Scientist: This site on the Armadillo segment polarity protein from Strongyloidea mixes greasy helical surface with charged and polar side chains, so a binder must cover hydrocarbon without stranding groups that need water or a partner.

The target is: MFLCKTHKLLIFFISENNAIIRLINAYNRQDCSTIFVQEQIVTVLSRLAARRYEEALVSQGAVPMLLEMLTVTDTQHSDYCRRIRYKAAVCIGTLAATGVGLKALYVNQGNSGVYVTPKTIQSCCRRNL

The starting 64-residue minibinder is: DDDDDLIKILKILIEFREALLEEVEEEEDEDDEEEIEELREAIRPLRIKLRQAIRRRRRRRRRQ

Computed backbone of the complex, before any changes:
Amino acid sequence: MFLCKTHKLLIFFISENNAIIRLINAYNRQDCSTIFVQEQIVTVLSRLAARRYEEALVSQGAVPMLLEMLTVTDTQHSDYCRRIRYKAAVCIGTLAATGVGLKALYVNQGNSGVYVTPKTIQSCCRRNL
Amino acid sequence: DDDDDLIKILKILIEFREALLEEVEEEEDEDDEEEIEELREAIRPLRIKLRQAIRRRRRRRRRQ
Repeated sequence: MFLCKTHKLLIFFISENNAIIRLINAYNRQDCSTIFVQEQIVTVLSRLAARRYEEALVSQGAVPMLLEMLTVTDTQHSDYCRRIRYKAAVCIGTLAATGVGLKALYVNQGNSGVYVTPKTIQSCCRRNL
Repeated sequence: DDDDDLIKILKILIEFREALLEEVEEEEDEDDEEEIEELREAIRPLRIKLRQAIRRRRRRRRRQ
């Protein structure tokens, strides 16, 4: 084990502790997945995508969850849901600009095959519904 | 029991934000100041929620 500071704590957390898988599992547990927690999860995933962790996001299974978040609704928490949909769309857009992310998006939308365009994502964000 | 799972996820979220903050701060990029502030501001409400969940779990366990 290196004691040198140059090791990346985030890389270790993701690769050794399966931290993204843990977030996905938490999202799928409905009894703890409040709308606040969902927004926090998508915000972290968005930051990871923006910082070049798209391969880890794809390999640990984040794409299906992000696709579900595109359509989240709750009339009692509409502002939260609007922000979640927006952040998921931005995150998906970032992933779609990469080869690994685009491939994963096609695979996870295989029954329809129509969702992977920037225009579709932008329309979802603009509706903010 | 439900608080147990919430506590676990809140801890993971805080760890992610702290690890992200460390990575961004080590880069010393001038354009990262807004990202650093956003990360710091997001940690505080997570810690508040975590503390509340821990207190709820203690109260529930004492009643049962």

Colleague: Every structure and outcome here is computed, with nothing measured in a lab.

Scientist: If I introduce Glu23Asp into the binder, does binding go down?

Colleague: Yes, predicted binding drops. Aspartate keeps the salt bridge to target Arg51 but loses the hydrogen bond to target Tyr53, plausibly through shorter reach. The start remains the parent, our best design so far.

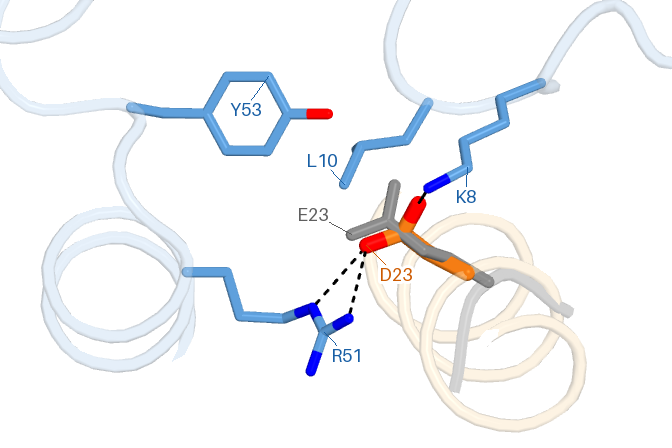
Glu23Asp near target Arg51 and Tyr53, with the old side chain gray, the new orange and target residues blue. Here and below, any dashes link polar atoms that lie close in one sampled model; the description keeps to bonds found in a majority of the models.

Scientist: True or false: the Asp5Gln, Arg17Met, Glu23Met, Lys49Trp variant binds less tightly than the parent.

Colleague: True, far less tightly in the prediction. It removes the polar partners of target Gln40, Arg51 and Tyr53, but no reliable pose shows which change matters.

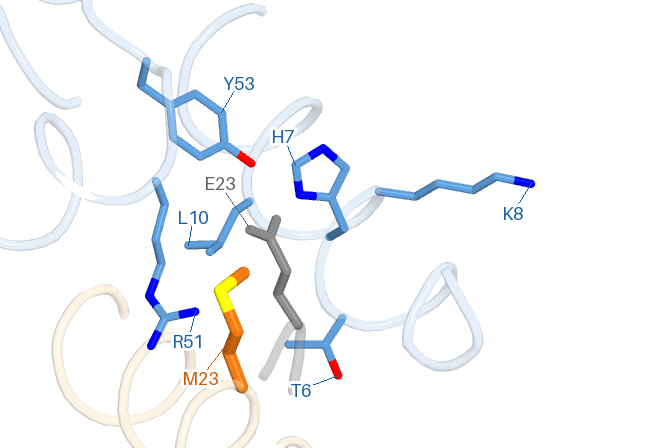
Glu23Met near target Leu10, Arg51 and Tyr53.

Scientist: Is it true that Leu13Tyr, Glu22Lys, Glu23Leu and Glu38Ser together weaken binding?

Colleague: Yes, predicted binding is much poorer, and placement uncertain. Tyrosine may crowd the leucine's spot against target Leu23, Gln40 and Ile41, but two salt-bridging glutamates also disappear.

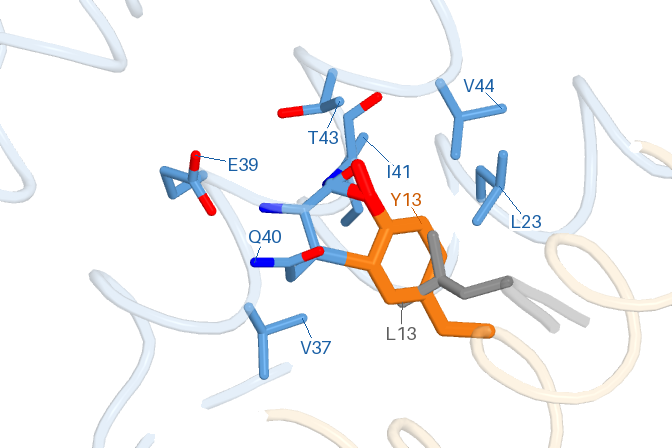
Leu13Tyr among target Leu23, Gln40 and Ile41.

Scientist: Characterise the effect of Phe16Trp.

Colleague: Very unfavourable for modelled binding. The phenylalanine, on the first helix, fills a hydrophobic pocket including target Phe13, Leu23, Val44 and Leu48. Tryptophan may be too bulky, though no dependable pose confirms that.

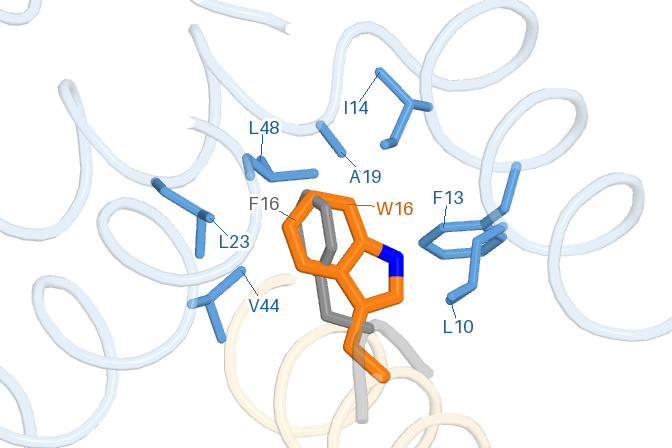
Phe16Trp among target Phe13, Leu23, Val44 and Leu48.

Scientist: If I introduce Leu6Glu and Ile12Leu, does binding fall?

Colleague: No, predicted binding rises sharply, and this becomes the parent. Leu12 keeps target Arg22 and Leu23 and also reaches target Phe13, while position 6 stays peripheral. Better packing is plausible, but neither change is tested alone.

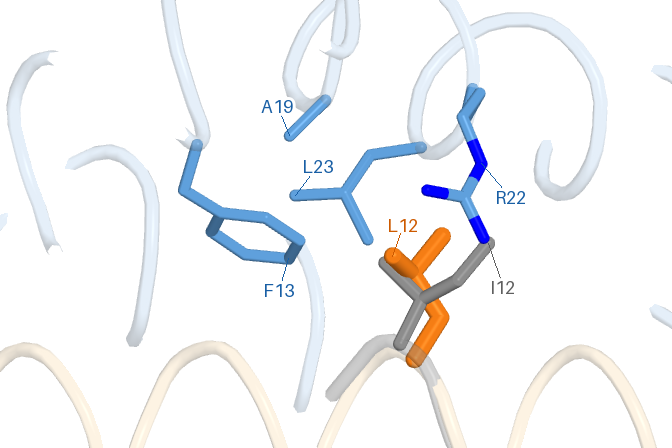
Ile12Leu beside target Phe13, Arg22 and Leu23.

Scientist: True or false: combining Asp5Leu, Leu13Met, Glu15Tyr and Glu23Ala loosens binding.

Colleague: True, the predicted loss is large. Salt bridges to target Arg29 and Arg51 become impossible, but the variant cannot be placed reliably, leaving the cause open.

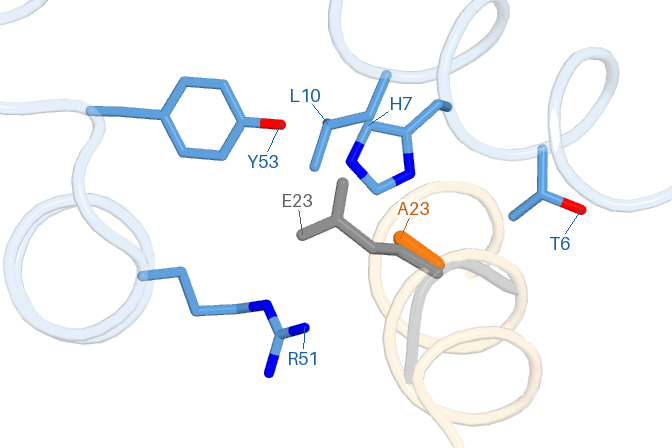
Glu23Ala, laid onto the parent's pose, near target Arg51 and Tyr53.

Scientist: In your opinion, does the Leu12Phe, Ala19Phe variant bind more poorly?

Colleague: Yes, far more poorly as modelled. Both original side chains already touch the target, at its Phe13 and Leu10 respectively, so rings may overcrowd that face. The new pose is unresolved.

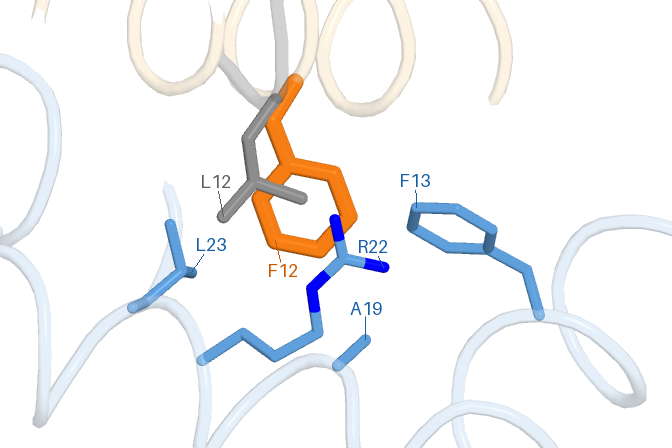
Leu12Phe beside target Phe13, Arg22 and Leu23.

Scientist: How would you characterise Arg17Asn?

Colleague: Favourable: predicted binding improves, and the change carries forward. The hydrogen bond to target Gln40 goes and contact with target Val44 fades, while binder Leu39 gains packing against target Arg47. Removing a positive charge near that arginine may help.

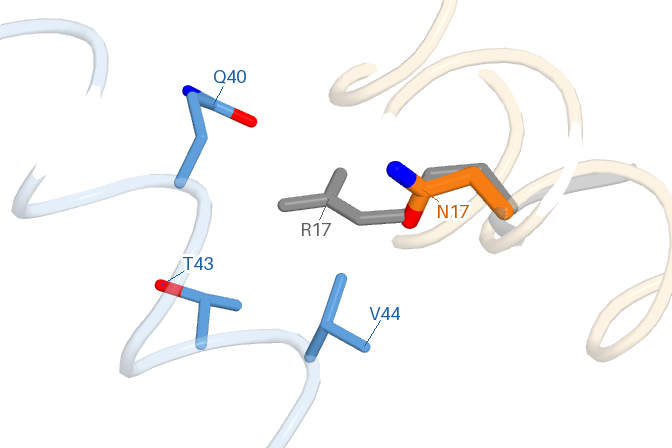
Arg17Asn near target Gln40, Thr43 and Val44.

Scientist: With Glu23Val and Leu46Thr, does binding go down?

Colleague: Yes, steeply in the prediction. Valine trades target Arg51 and Tyr53 for target Thr6 and His7. On the second helix, threonine keeps target Phe36 but loses target Gln40. Either loss, or their combination, could matter.

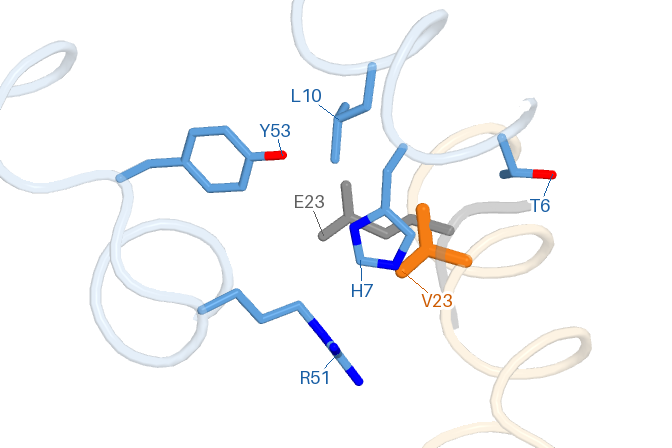
Glu23Val near target Thr6, His7, Arg51 and Tyr53.

Scientist: True or false: Leu20Ile weakens binding.

Colleague: False; predicted binding is roughly equal, so the parent stays. The similarly greasy isomer keeps target Leu10 and Arg47 and adds target Leu48, without evident benefit.

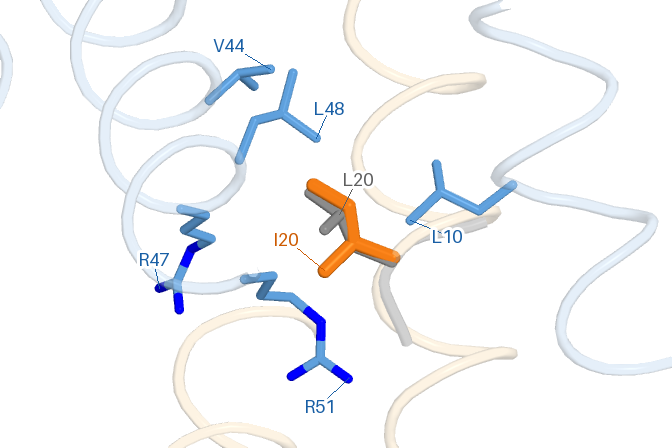
Leu20Ile beside target Leu10, Arg47 and Leu48.

Scientist: Is it true that the Asp5Glu variant binds more poorly?

Colleague: No, computed binding is comparable, and the parent stands. The salt bridge to target Arg29 fades, but so does the close approach to negatively charged target Asp31, perhaps cancelling out.

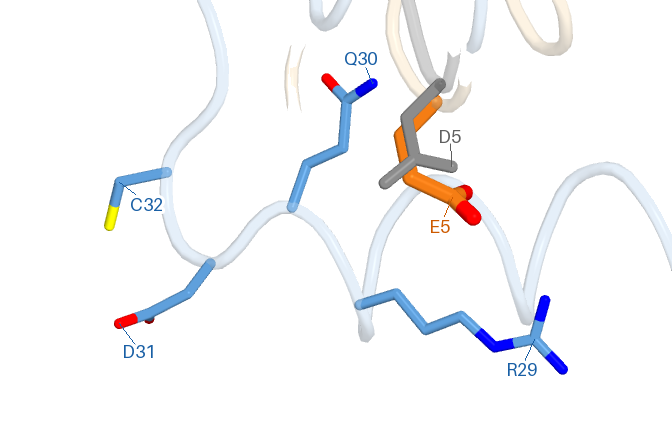
Asp5Glu near target Arg29, Asp31 and Cys32.

Scientist: Characterise Glu15Gln, Leu20Ile, Glu23Val and Ala42Asp together.

Colleague: Favourable: modelled binding improves, making this the parent. Where alanine only grazes target Gln40, Asp42 hydrogen-bonds to it and forms a salt bridge with target Arg47. Gln15 stays against target Phe13, binder Ile20 reaches target Leu48, and Val23 moves onto target Thr6 and Leu10. The new polar links may offset those Glu23 gives up, but no single change can take the credit.

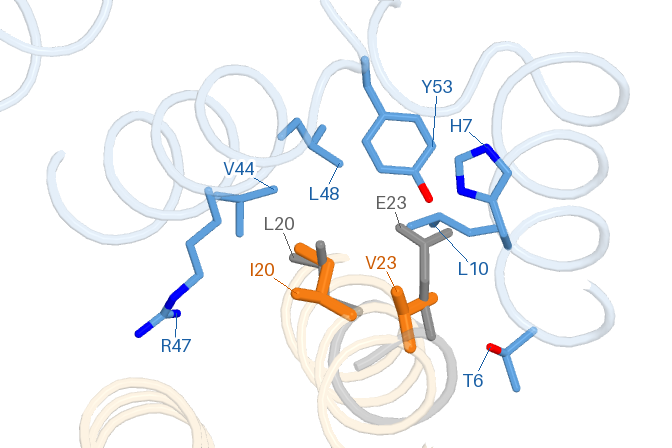
Glu23Val and Leu20Ile near target Thr6, Leu10, Arg47 and Leu48.

Scientist: If I introduce Asp5Asn, Leu13Met, Leu39Met and Asp42Gln, does binding drop?

Colleague: Yes, it is predicted to drop. Gln42 offers target Arg47 a hydrogen bond instead of a salt bridge, and Met13 exchanges target Leu23 for Val37. These may outweigh Asn5's new hydrogen bond to target Asp31.

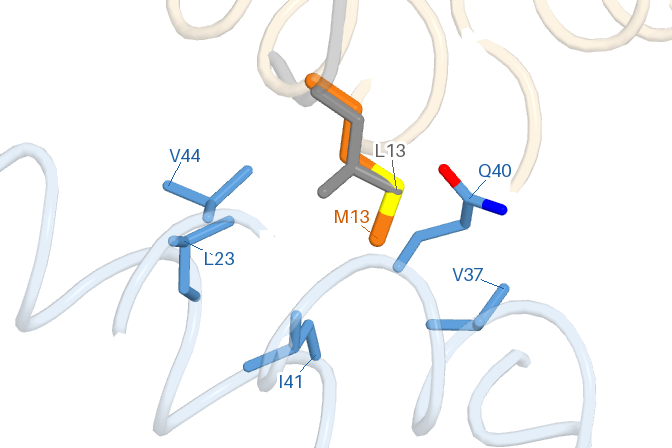
Leu13Met among target Leu23, Val37, Gln40 and Ile41.

Scientist: True or false: the Gln15Glu, Phe16Val, Leu39Ile, Pro45Leu variant binds less tightly.

Colleague: False; expected binding is about equal, and the parent stays. Val16 retains only target Val44 from the pocket. Added packing elsewhere, including Leu45 against target Phe36, may compensate.

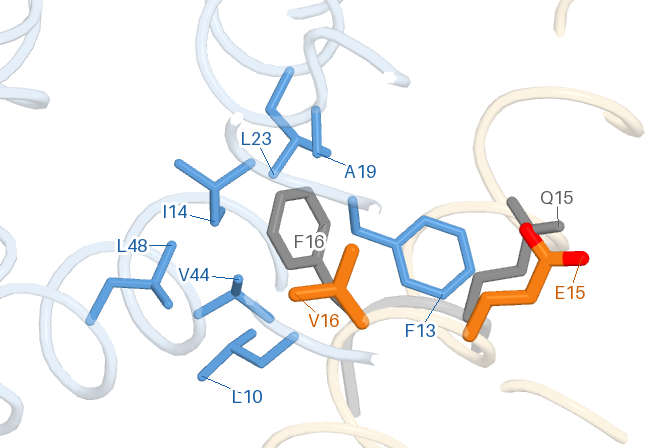
Phe16Val and Gln15Glu near target Phe13, Leu23 and Val44.

Scientist: Would you say Phe16Tyr, Asn17Phe, Glu26Leu and Lys49Glu together impair binding?

Colleague: Yes, predicted binding is weaker. The binder sits differently, with Phe17 in the pocket and Tyr16 touching only target Phe13. Binder positions 17, 26 and 49 lose target Arg47, Thr6 and Phe36 respectively, which may explain the cost.

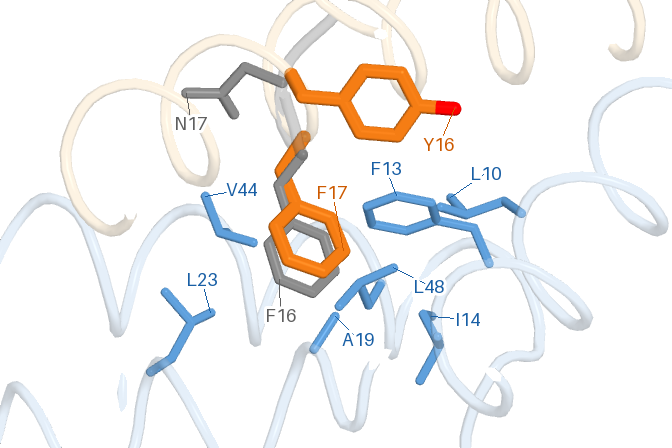
Phe16Tyr and Asn17Phe near target Phe13, Leu23, Val44 and Leu48.

Scientist: What is the effect of Asn17Asp, Ala19Gly, Glu26Asp and Asp32Gly?

Colleague: Neutral: computed binding is essentially unaltered, so none is kept. Asp17 gains a salt bridge to target Arg47 as position 32 loses one to target Arg51, possibly an even trade. Asp26 still hydrogen-bonds to target Thr6.

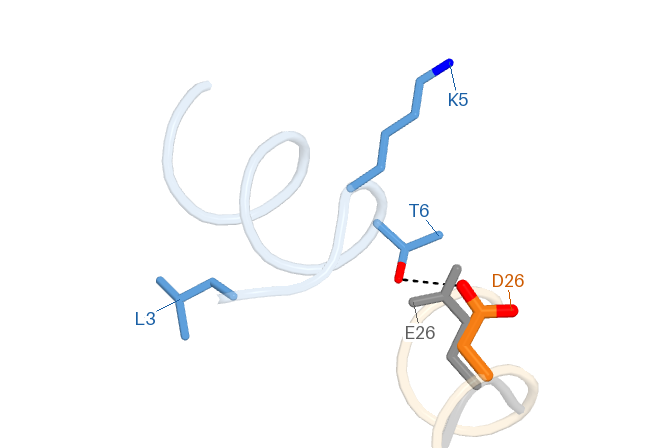
Glu26Asp near target Lys5 and Thr6.

Scientist: If I introduce Asp1Ser and Phe16Val, does binding go down?

Colleague: No, it holds steady in the prediction, and the parent remains. Position 1 makes no lasting contact. Valine again gives up most of the pocket, while binder Ala19 and Ile20 settle against target Leu10, perhaps compensating.

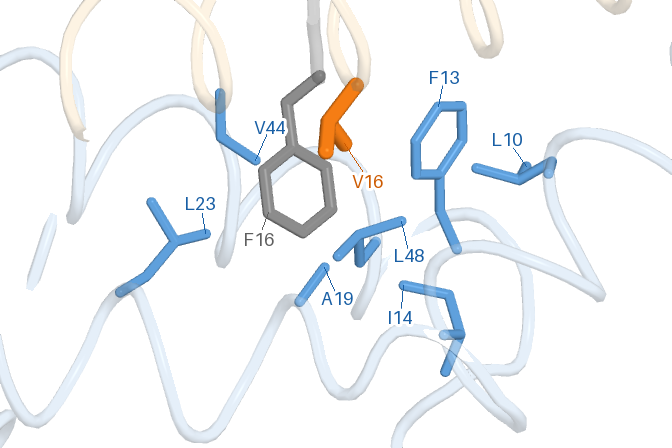
Phe16Val near target Leu10, Phe13 and Val44.

Scientist: True or false: Leu39Ile with Leu46Thr weakens binding.

Colleague: False; predicted binding is similar, and neither is kept. Ile39 still meets target Arg47, and Thr46 keeps target Phe36 while losing target Gln40. This variant also carries Val23, so the earlier large loss with Val23 and Thr46 apparently depends on the surrounding sequence.

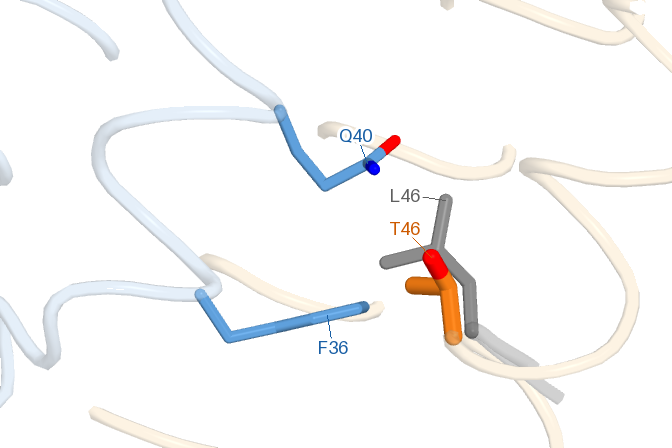
Leu46Thr beside target Phe36 and Gln40.

Scientist: Which design is best overall?

Colleague: The one carrying Leu6Glu, Ile12Leu, Glu15Gln, Arg17Asn, Leu20Ile, Glu23Val and Ala42Asp. It is predicted to bind far better than the start, with a confidently modelled interface.

Its sequence is: DDDDDEIKILKLLIQFNEAILEVVEEEEDEDDEEEIEELREDIRPLRIKLRQAIRRRRRRRRRQ

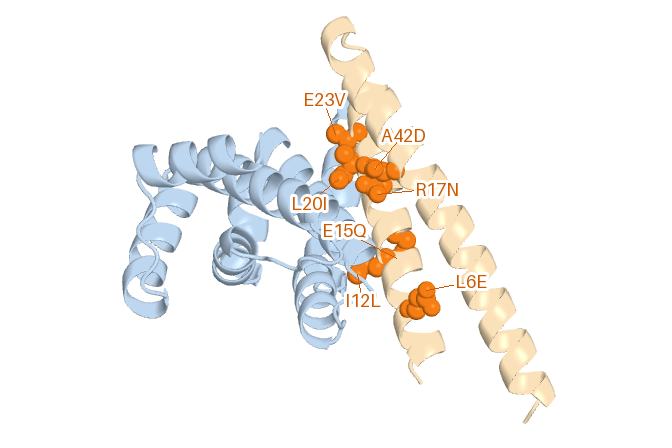
The final complex, with the target pale blue, the binder pale orange and side chains that differ from the start as orange spheres.

Scientist: What does this target want from a binder?

Colleague: The predictions favour a first helix with medium-sized aliphatic side chains: Leu12 and Leu13 around target Leu23, and Ile20 or leucine by target Arg47. Position 16 takes phenylalanine or valine at the hydrophobic pocket. Around that core, they favour asparagine at 17 over arginine, with aspartate tolerated, and acidic partners for the target's arginines: Asp42 for target Arg47, and Glu27 and Glu35 for target Arg51, though none of these acids is tested alone. Binder Leu46 and Lys49 cover target Phe36.

They disfavour tryptophan at 16 and, less certainly because the changes come in groups, aromatic rings at 12, 13, 17 or 19 and methionine at 13. Replace binder Glu23 cautiously: its replacement comes out ahead only in the combination that also adds polar links to target Gln40 and Arg47.